The target is an IraD/Gp25-like domain-containing protein from Gammaproteobacteria.

Target sequence: MMLRESGRKIGSEIQSIEQSIADILTTPLGSRLMRRDYGSILPNLIDQPMNDALRLIIFSAVYSSILRWETRITIQRIQFAEFKKGAIVLEFDASLSSTNQPLNLNVPLQMGAIV

Starting minibinder sequence: SRMYEFSESQKRELKSLIREHAKAVGREEEFAPLLEPVDQPLTANQLAKMFGNIDPYADEAPDLFDRIYDIFVDVVN

Predicted complex (target, then binder):
């Protein structure tokens, strides 16, 4: 049950969190001169055929990089909403760390745009 | 349908390695909740979350981490 003002504030924060997650996951580790530990190994993994070991490694990398760099949320579950060459969409069941309010996040990733 | 379960020897070894790694990196309290799920059937997400809580500390105790990693990869294969 959400108040009208709470819905707008939460929507803006969700958008900010979704953008932050996309930024973390599409930034290769070591690619930023000032923050060489920022990012994830995900850009190096997405060319490979999907199997259970690769899924473990991808989801683990997402959990670990978000745990480190996006502390406003706690992730309960990750799904691939879409997994195609050049088009990955991750869906997250999460909660706000400050309020424990449940969130559903949808984060499109465009790996071809990595700098 | 996609549940994973460690063998009895893997359960014992993995819990021992998690405790030893947690001590080596100084995070015993933060790692303690990871022990009980080792005994349970786990989804891919639950495995990945468990491993993802350990992975950030891999470089602080790399030999212990490598042994943990091998067990996680082994259980999904």
């Amino acid at each position: 049950m959400m108040l009208r003002e709470s819905g707008r504030k939460i929507g803006s924060e969700i958008q900010s969190i979704e953008q932050s997650i996309a930024d973390i996951l599409t930034t290769p580790l070591g690619s930023r001169l000032m923050r060489r530990d920022y990012g994830s190994i995900l850009p190096n993994l997405i060319d490979q055929p999907m199997n259970d070991a690769l899924r473990l490694i991808i989801f683990s990398a997402v959990y670990s990089s978000i745990l480190r760099w996006e502390t406003r949320i706690t992730i309960q579950r990750i799904q691939f909403a879409e997994f195609k060459k050049g088009a990955i969409v991750l869906e997250f069941d999460a909660s706000l760390s400050s309020t424990n309010q449940p969130l559903n996040l949808n984060v499109p990733l465009q790996m071809g745009a990595i700098v | 349908s996609r549940m994973y379960e460690f063998s009895e020897s893997q359960k014992r070894e993995l819990k021992s390695l998690i405790r030893e790694h947690a001590k080596a990196v100084g995070r015993e309290e933060e790692f303690a909740p990871l022990l009980e799920p080792v005994d349970q059937p786990l989804t891919a997400n639950q495995l990945a979350k468990m491993f993802g809580n350990i992975d950030p500390y891999a470089d602080e105790a790399p030999d212990l981490f490598d042994r943990i990693y091998d067990i996680f990869v082994d259980v999904v294969n």

All structures and binding effects described here are computed predictions, not experimental findings.

Q: Consider the binder mutation A44->L. Is it predicted to raise, lower, or preserve binding?

A: It raises predicted binding, and this mutant becomes the working design. In the binder's third helix, A44 only grazes target R55, whereas leucine rests against both R55 and L56. The longer hydrophobic side chain probably covers surface that alanine cannot reach.

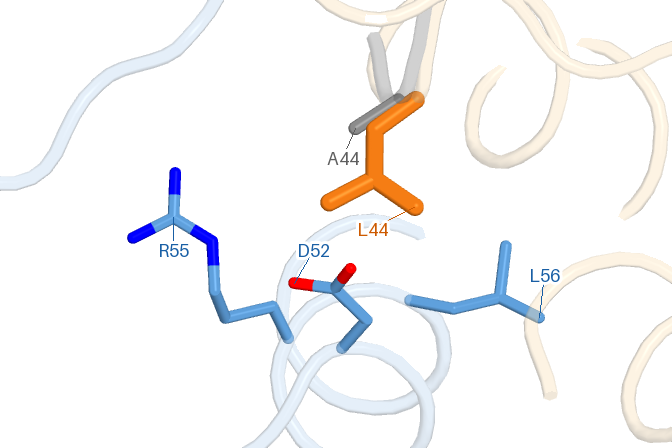
A44->L, with the old side chain gray, the new one orange, and target D52, R55 and L56 blue. Only one of the repeated predictions is pictured each time, with dashes for its possible hydrogen bonds; some don't hold up in repeat predictions, and the text doesn't count them.

Q: Is V76->Q expected to harm or help the complex?

A: It is expected to harm it. V76, in the binder's fourth helix, sits against target D52, A53 and L56. Glutamine gives up A53, and binder Y4 loses its hydrogen bond to target D52. A polar amide may suit this partly hydrophobic patch poorly.

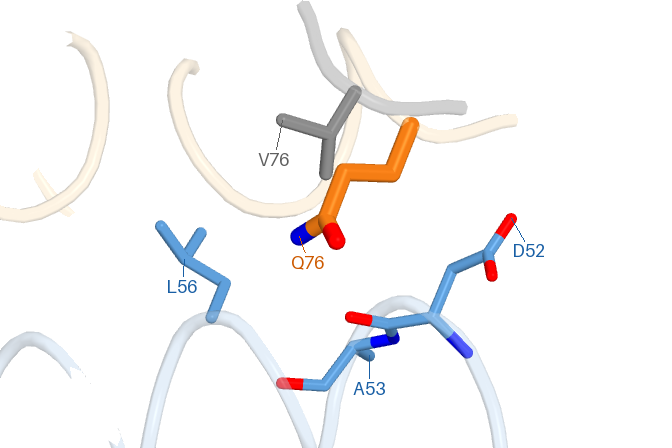
V76->Q beside target D52, A53 and L56.

Q: What is the net effect on binding when the working design is given F51->S?

A: A large predicted loss. F51, in the binder's third helix, lies against target S60, and the serine mutant has no reliable bound arrangement. The ring may supply bulk that supports the interface or the binder's own fold.

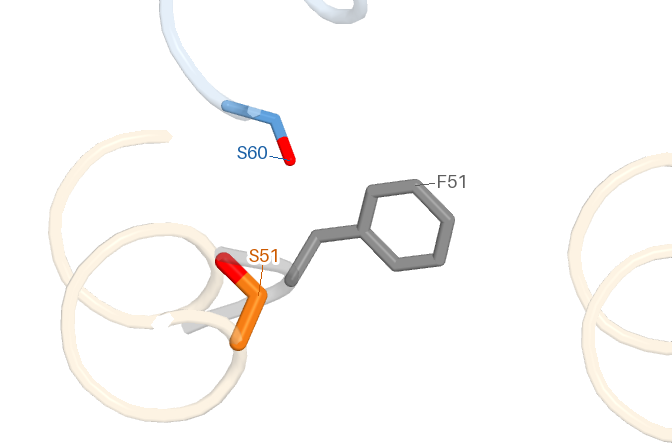
F51->S laid onto the earlier design's pose, near target S60.

Q: Does N45->E weaken or strengthen binding?

A: It greatly weakens predicted binding. N45, in the binder's third helix, hydrogen-bonds to target Y63 and the backbone of I78 while nestling against R77 and I78. Glutamate keeps those bonds but packs against Y63 instead. Its extra length and negative charge may fit the site badly.

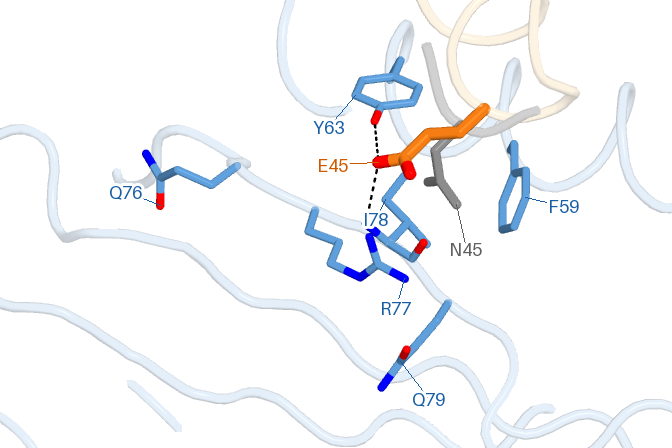
N45->E among target F59, Y63, R77 and I78.

Q: Does N77->F strengthen the binder's hold on the target?

A: No, predicted binding stays roughly where it was, and the mutation is left out. At the binder's tail, phenylalanine settles against target A53, which asparagine only brushes. Added contact at a chain end, which is often mobile, may be worth little.

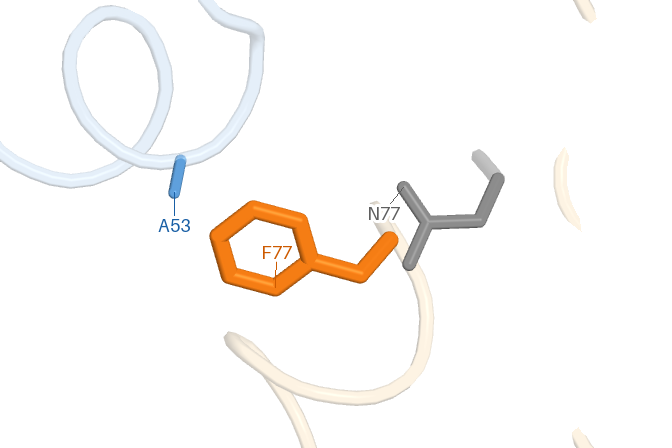
N77->F next to target A53.

Q: Does the V76->Y mutant gain or lose affinity?

A: It loses a great deal of predicted affinity. Valine fits against target D52, A53 and L56, but with tyrosine the binder cannot be placed with confidence. The ring is plausibly too large for the space.

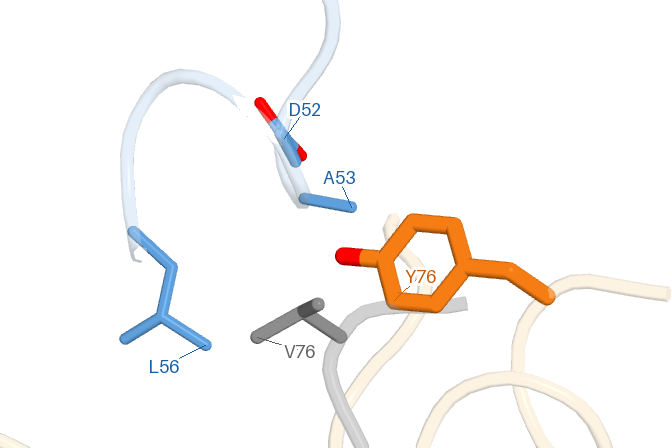
V76->Y overlaid on the earlier pose, with target D52, A53 and L56.

Q: Consider G52->E. Does it raise, lower, or preserve binding?

A: It sharply lowers predicted binding. The backbone of G52, in the binder's third helix, hydrogen-bonds to target S60, while the mutant's placement is uncertain. Glycine probably allows a close approach that a long side chain obstructs.

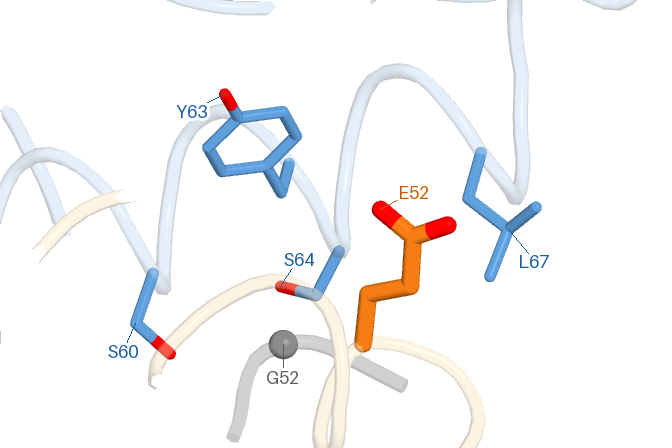
G52->E laid onto the earlier pose, facing target S60, Y63, S64 and L67.

Q: Is N45->L harmful or helpful to the complex?

A: It is predicted to be very harmful, and no dependable complex emerges. Leucine is close to asparagine in size, but its side chain cannot hydrogen-bond to target Y63 or the I78 backbone, a likely reason for the loss.

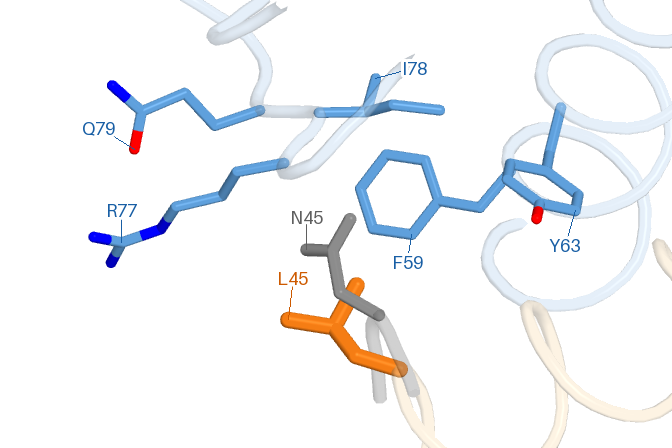
N45->L with target F59, Y63, R77 and I78.

Q: What is the net effect on binding of Y4->H?

A: A large computed loss. Y4, in a loop near the binder's beginning, hydrogen-bonds to target D52. The shorter histidine may not reach, though the mutant's position on the target is too uncertain to tell.

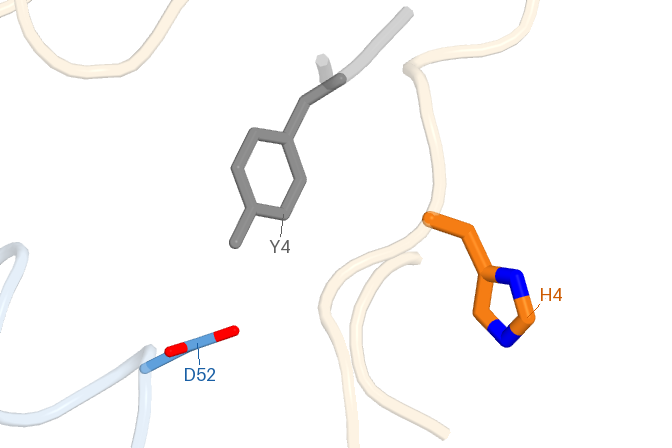
Y4->H superimposed on the earlier pose, near target D52.

Q: Does D55->K weaken or strengthen binding?

A: It strengthens predicted binding and joins A44->L in the working design. D55, late in the binder's third helix, scarcely meets target S64, whereas lysine lies along S60 and A61. No salt bridge appears, so the gain may come from packing by lysine's long hydrocarbon stem, or from removing aspartate's charge.

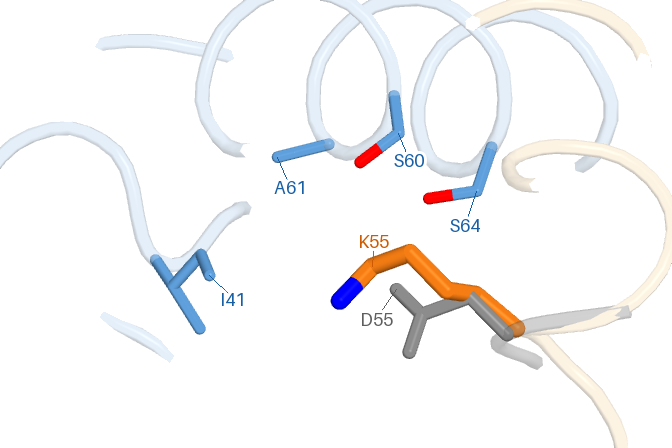
D55->K with target I41, S60, A61 and S64.

Q: Does F72->L tighten the binder's hold?

A: No, modelled binding is about the same, so phenylalanine stays. Either residue at this fourth-helix position only skims target L56. Binder K55 loses its contact with target S60 at no evident cost.

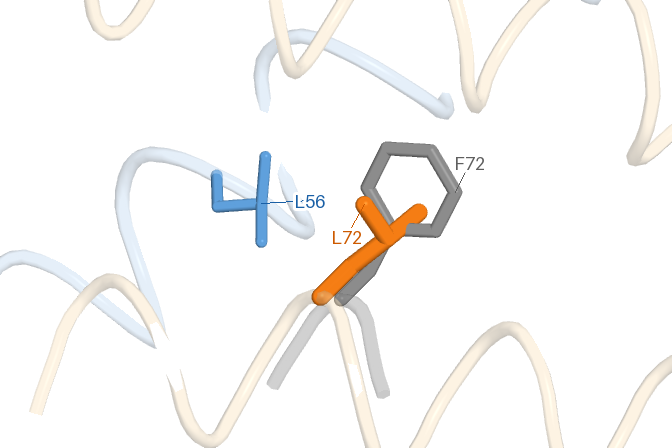
F72->L beside target L56.

Q: Does the P56->V mutant gain or lose affinity?

A: It gains predicted affinity and becomes the working design. P56, in the binder's third helix, touches target S64. Valine keeps that contact, adds a backbone hydrogen bond to S64 and reaches target L67. Binder N53 now meets L67 too, and binder K55 shifts from target S60 to S64. Removing proline's rigid ring may let this stretch settle more closely.

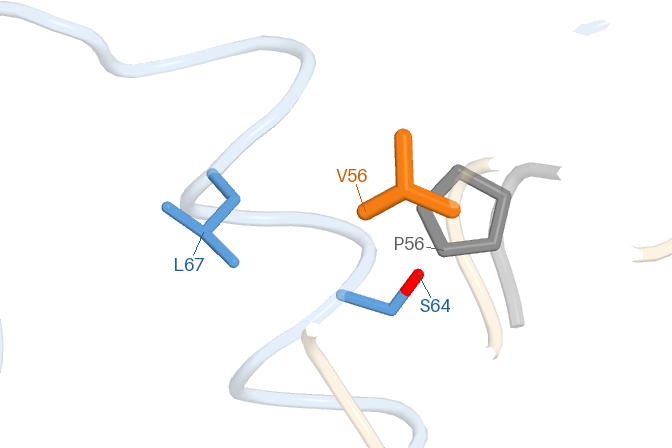
P56->V with target S64 and L67.

Q: Consider G52->Y. Does it raise, lower, or preserve binding?

A: It lowers predicted binding severely. Glycine lies lightly over target S60, Y63, S64 and L67, and tyrosine presses against the last two. Although binder N45 gains target F59, binder K49 loses its hydrogen bond to the target's I75 backbone, and binder N53 and K55 leave target L67 and A61, respectively. As with glutamate, added bulk seems to push neighbours out of place.

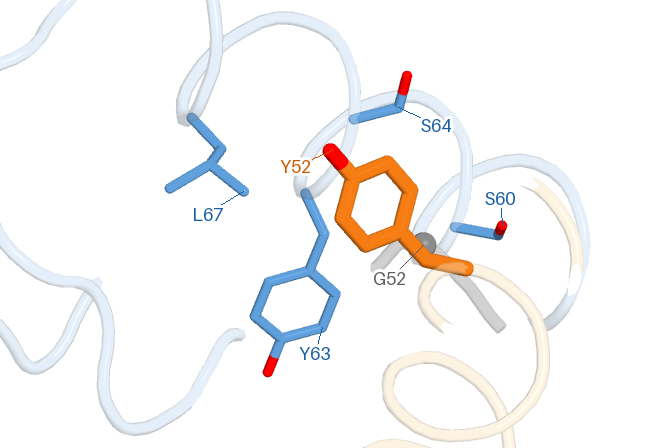
G52->Y facing target S60, Y63, S64 and L67.

Q: Is N53->Y harmful or helpful to the complex?

A: Neither; it is predicted to be roughly neutral and is not kept. Both side chains reach target L67 from the third helix, and binder K55 regains target S60. The larger ring apparently adds little.

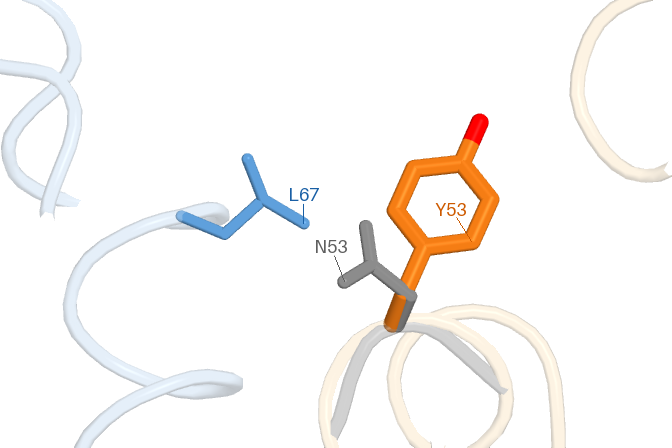
N53->Y next to target L67.

Q: What is the net effect on binding when the working design is given A48->M?

A: A predicted loss. A48, in the binder's third helix, tucks against target F59, S60 and Y63, of which methionine keeps only F59. Binder N45 loses its hold on target Y63 and I78, bonding to the Q76 backbone instead, while binder F51 picks up target L56. Methionine probably overfills a tight spot.

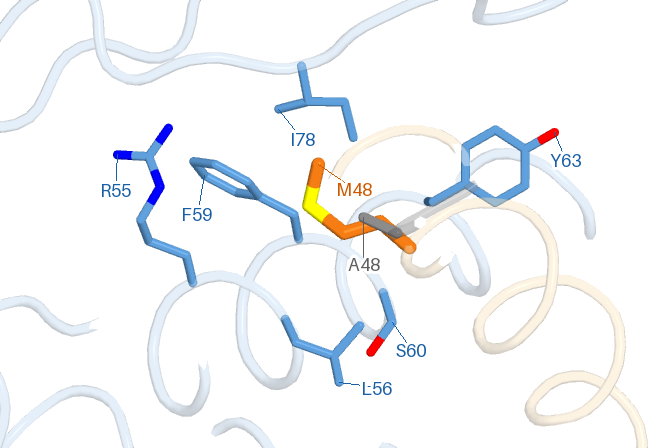
A48->M among target L56, F59, S60, Y63 and I78.

Q: Does V76->L weaken or strengthen binding?

A: Neither; predicted binding is steady, and valine stays. Leucine holds target A53 and L56 but leaves D52, which binder L44 now touches. Taken with the glutamine and tyrosine mutants, this suggests a preference for a modest aliphatic side chain.

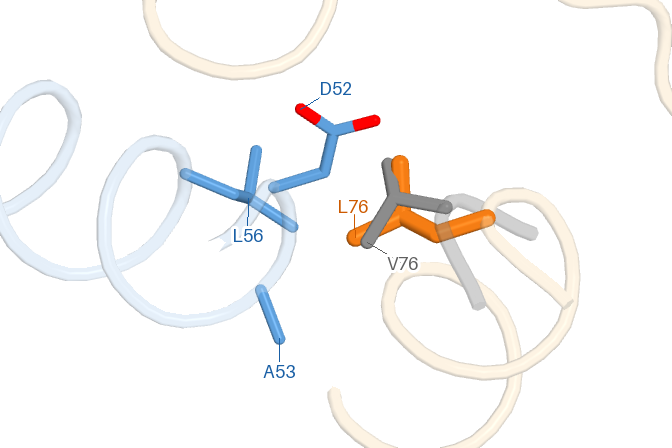
V76->L beside target D52, A53 and L56.

Q: Does N45->L strengthen binding now that the working design carries K55 and V56?

A: No, predicted binding again gets far weaker. Leucine contacts target F59 in place of asparagine's partners Y63, R77 and I78. Binder A48, K49 and N53 also lose their respective links to target Y63, I75 and L67. The improvements further along the helix apparently cannot make up for the missing amide.

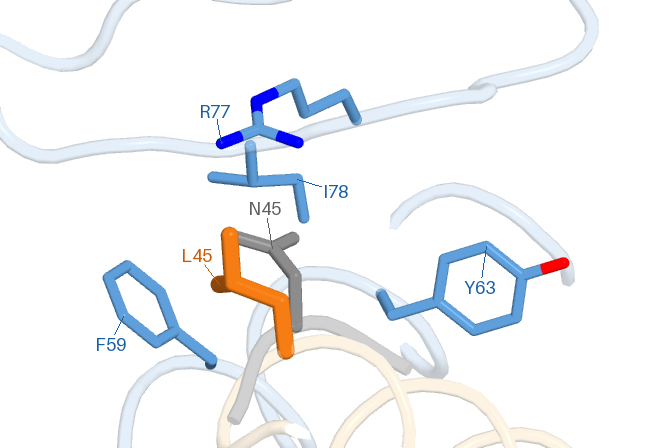
N45->L near target F59, Y63, R77 and I78.

Q: Does the N45->I mutant gain or lose affinity?

A: It loses predicted affinity by a wide margin. Isoleucine likewise trades asparagine's hydrogen bonds and packing for contact with target F59. Binder A48 and N53 come away from target S60 and L67, and binder V56 loses its backbone bond to target S64. Asparagine may help align the whole helix.

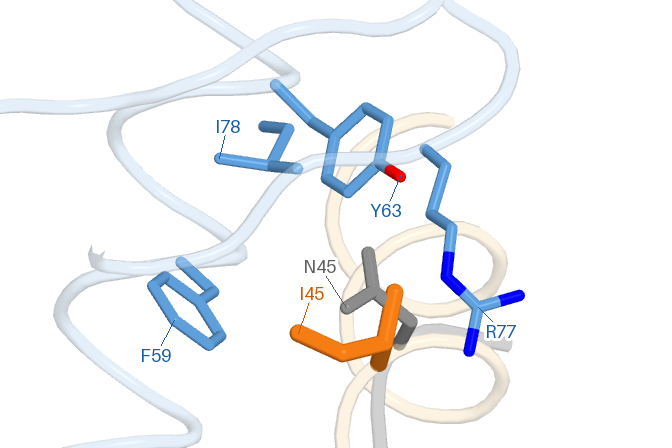
N45->I with target F59, Y63, R77 and I78.

Q: Consider K55->Y. Does it raise, lower, or preserve binding?

A: It roughly preserves predicted binding, so lysine stays. Tyrosine keeps target S64 but not A61, and binder A48 swaps packing against target S60 for a backbone hydrogen bond to it. A positive charge therefore seems unnecessary here.

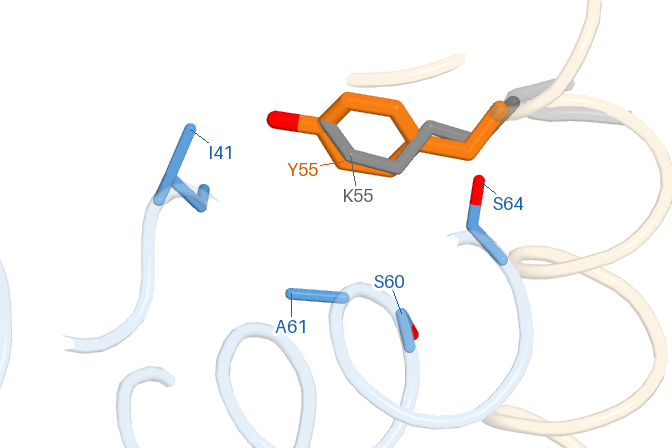
K55->Y with target I41, S60, A61 and S64.

The best design in the series combines A44->L, D55->K and P56->V. It is predicted to bind far better than the start, with a confidently modelled interface.

Final sequence: SRMYEFSESQKRELKSLIREHAKAVGREEEFAPLLEPVDQPLTLNQLAKMFGNIKVYADEAPDLFDRIYDIFVDVVN

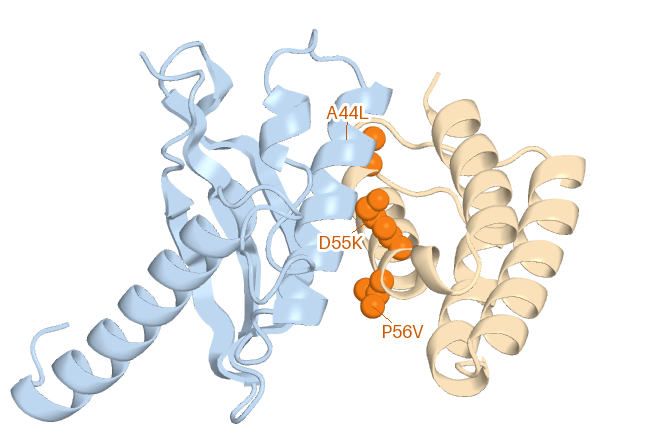
The final complex, with the target pale blue, the binder pale orange, and the side chains changed by A44->L, D55->K and P56->V as orange spheres.

The predictions favor a binder whose third helix lies closely along the target helix spanning D52 to L67 and reaches the strand at I75 to I78. At the binder's centre, they favor asparagine at 45 for hydrogen bonds to target Y63 and I78, small alanine at 48, glycine at 52, and bulky phenylalanine at 51. On either side, hydrophobic binder L44 and V56 extend the packing toward target L56 and L67, and a long side chain at 55, lysine or tyrosine, is preferred to aspartate. Near target D52, they favor tyrosine at binder position 4 and valine or leucine at 76.

The changes tried at binder positions 53, 72 and 77 make little predicted difference. Those to avoid are added bulk at 48 or 52, an acidic or aliphatic replacement at 45, serine at 51, histidine at 4, and a polar or large aromatic side chain at 76.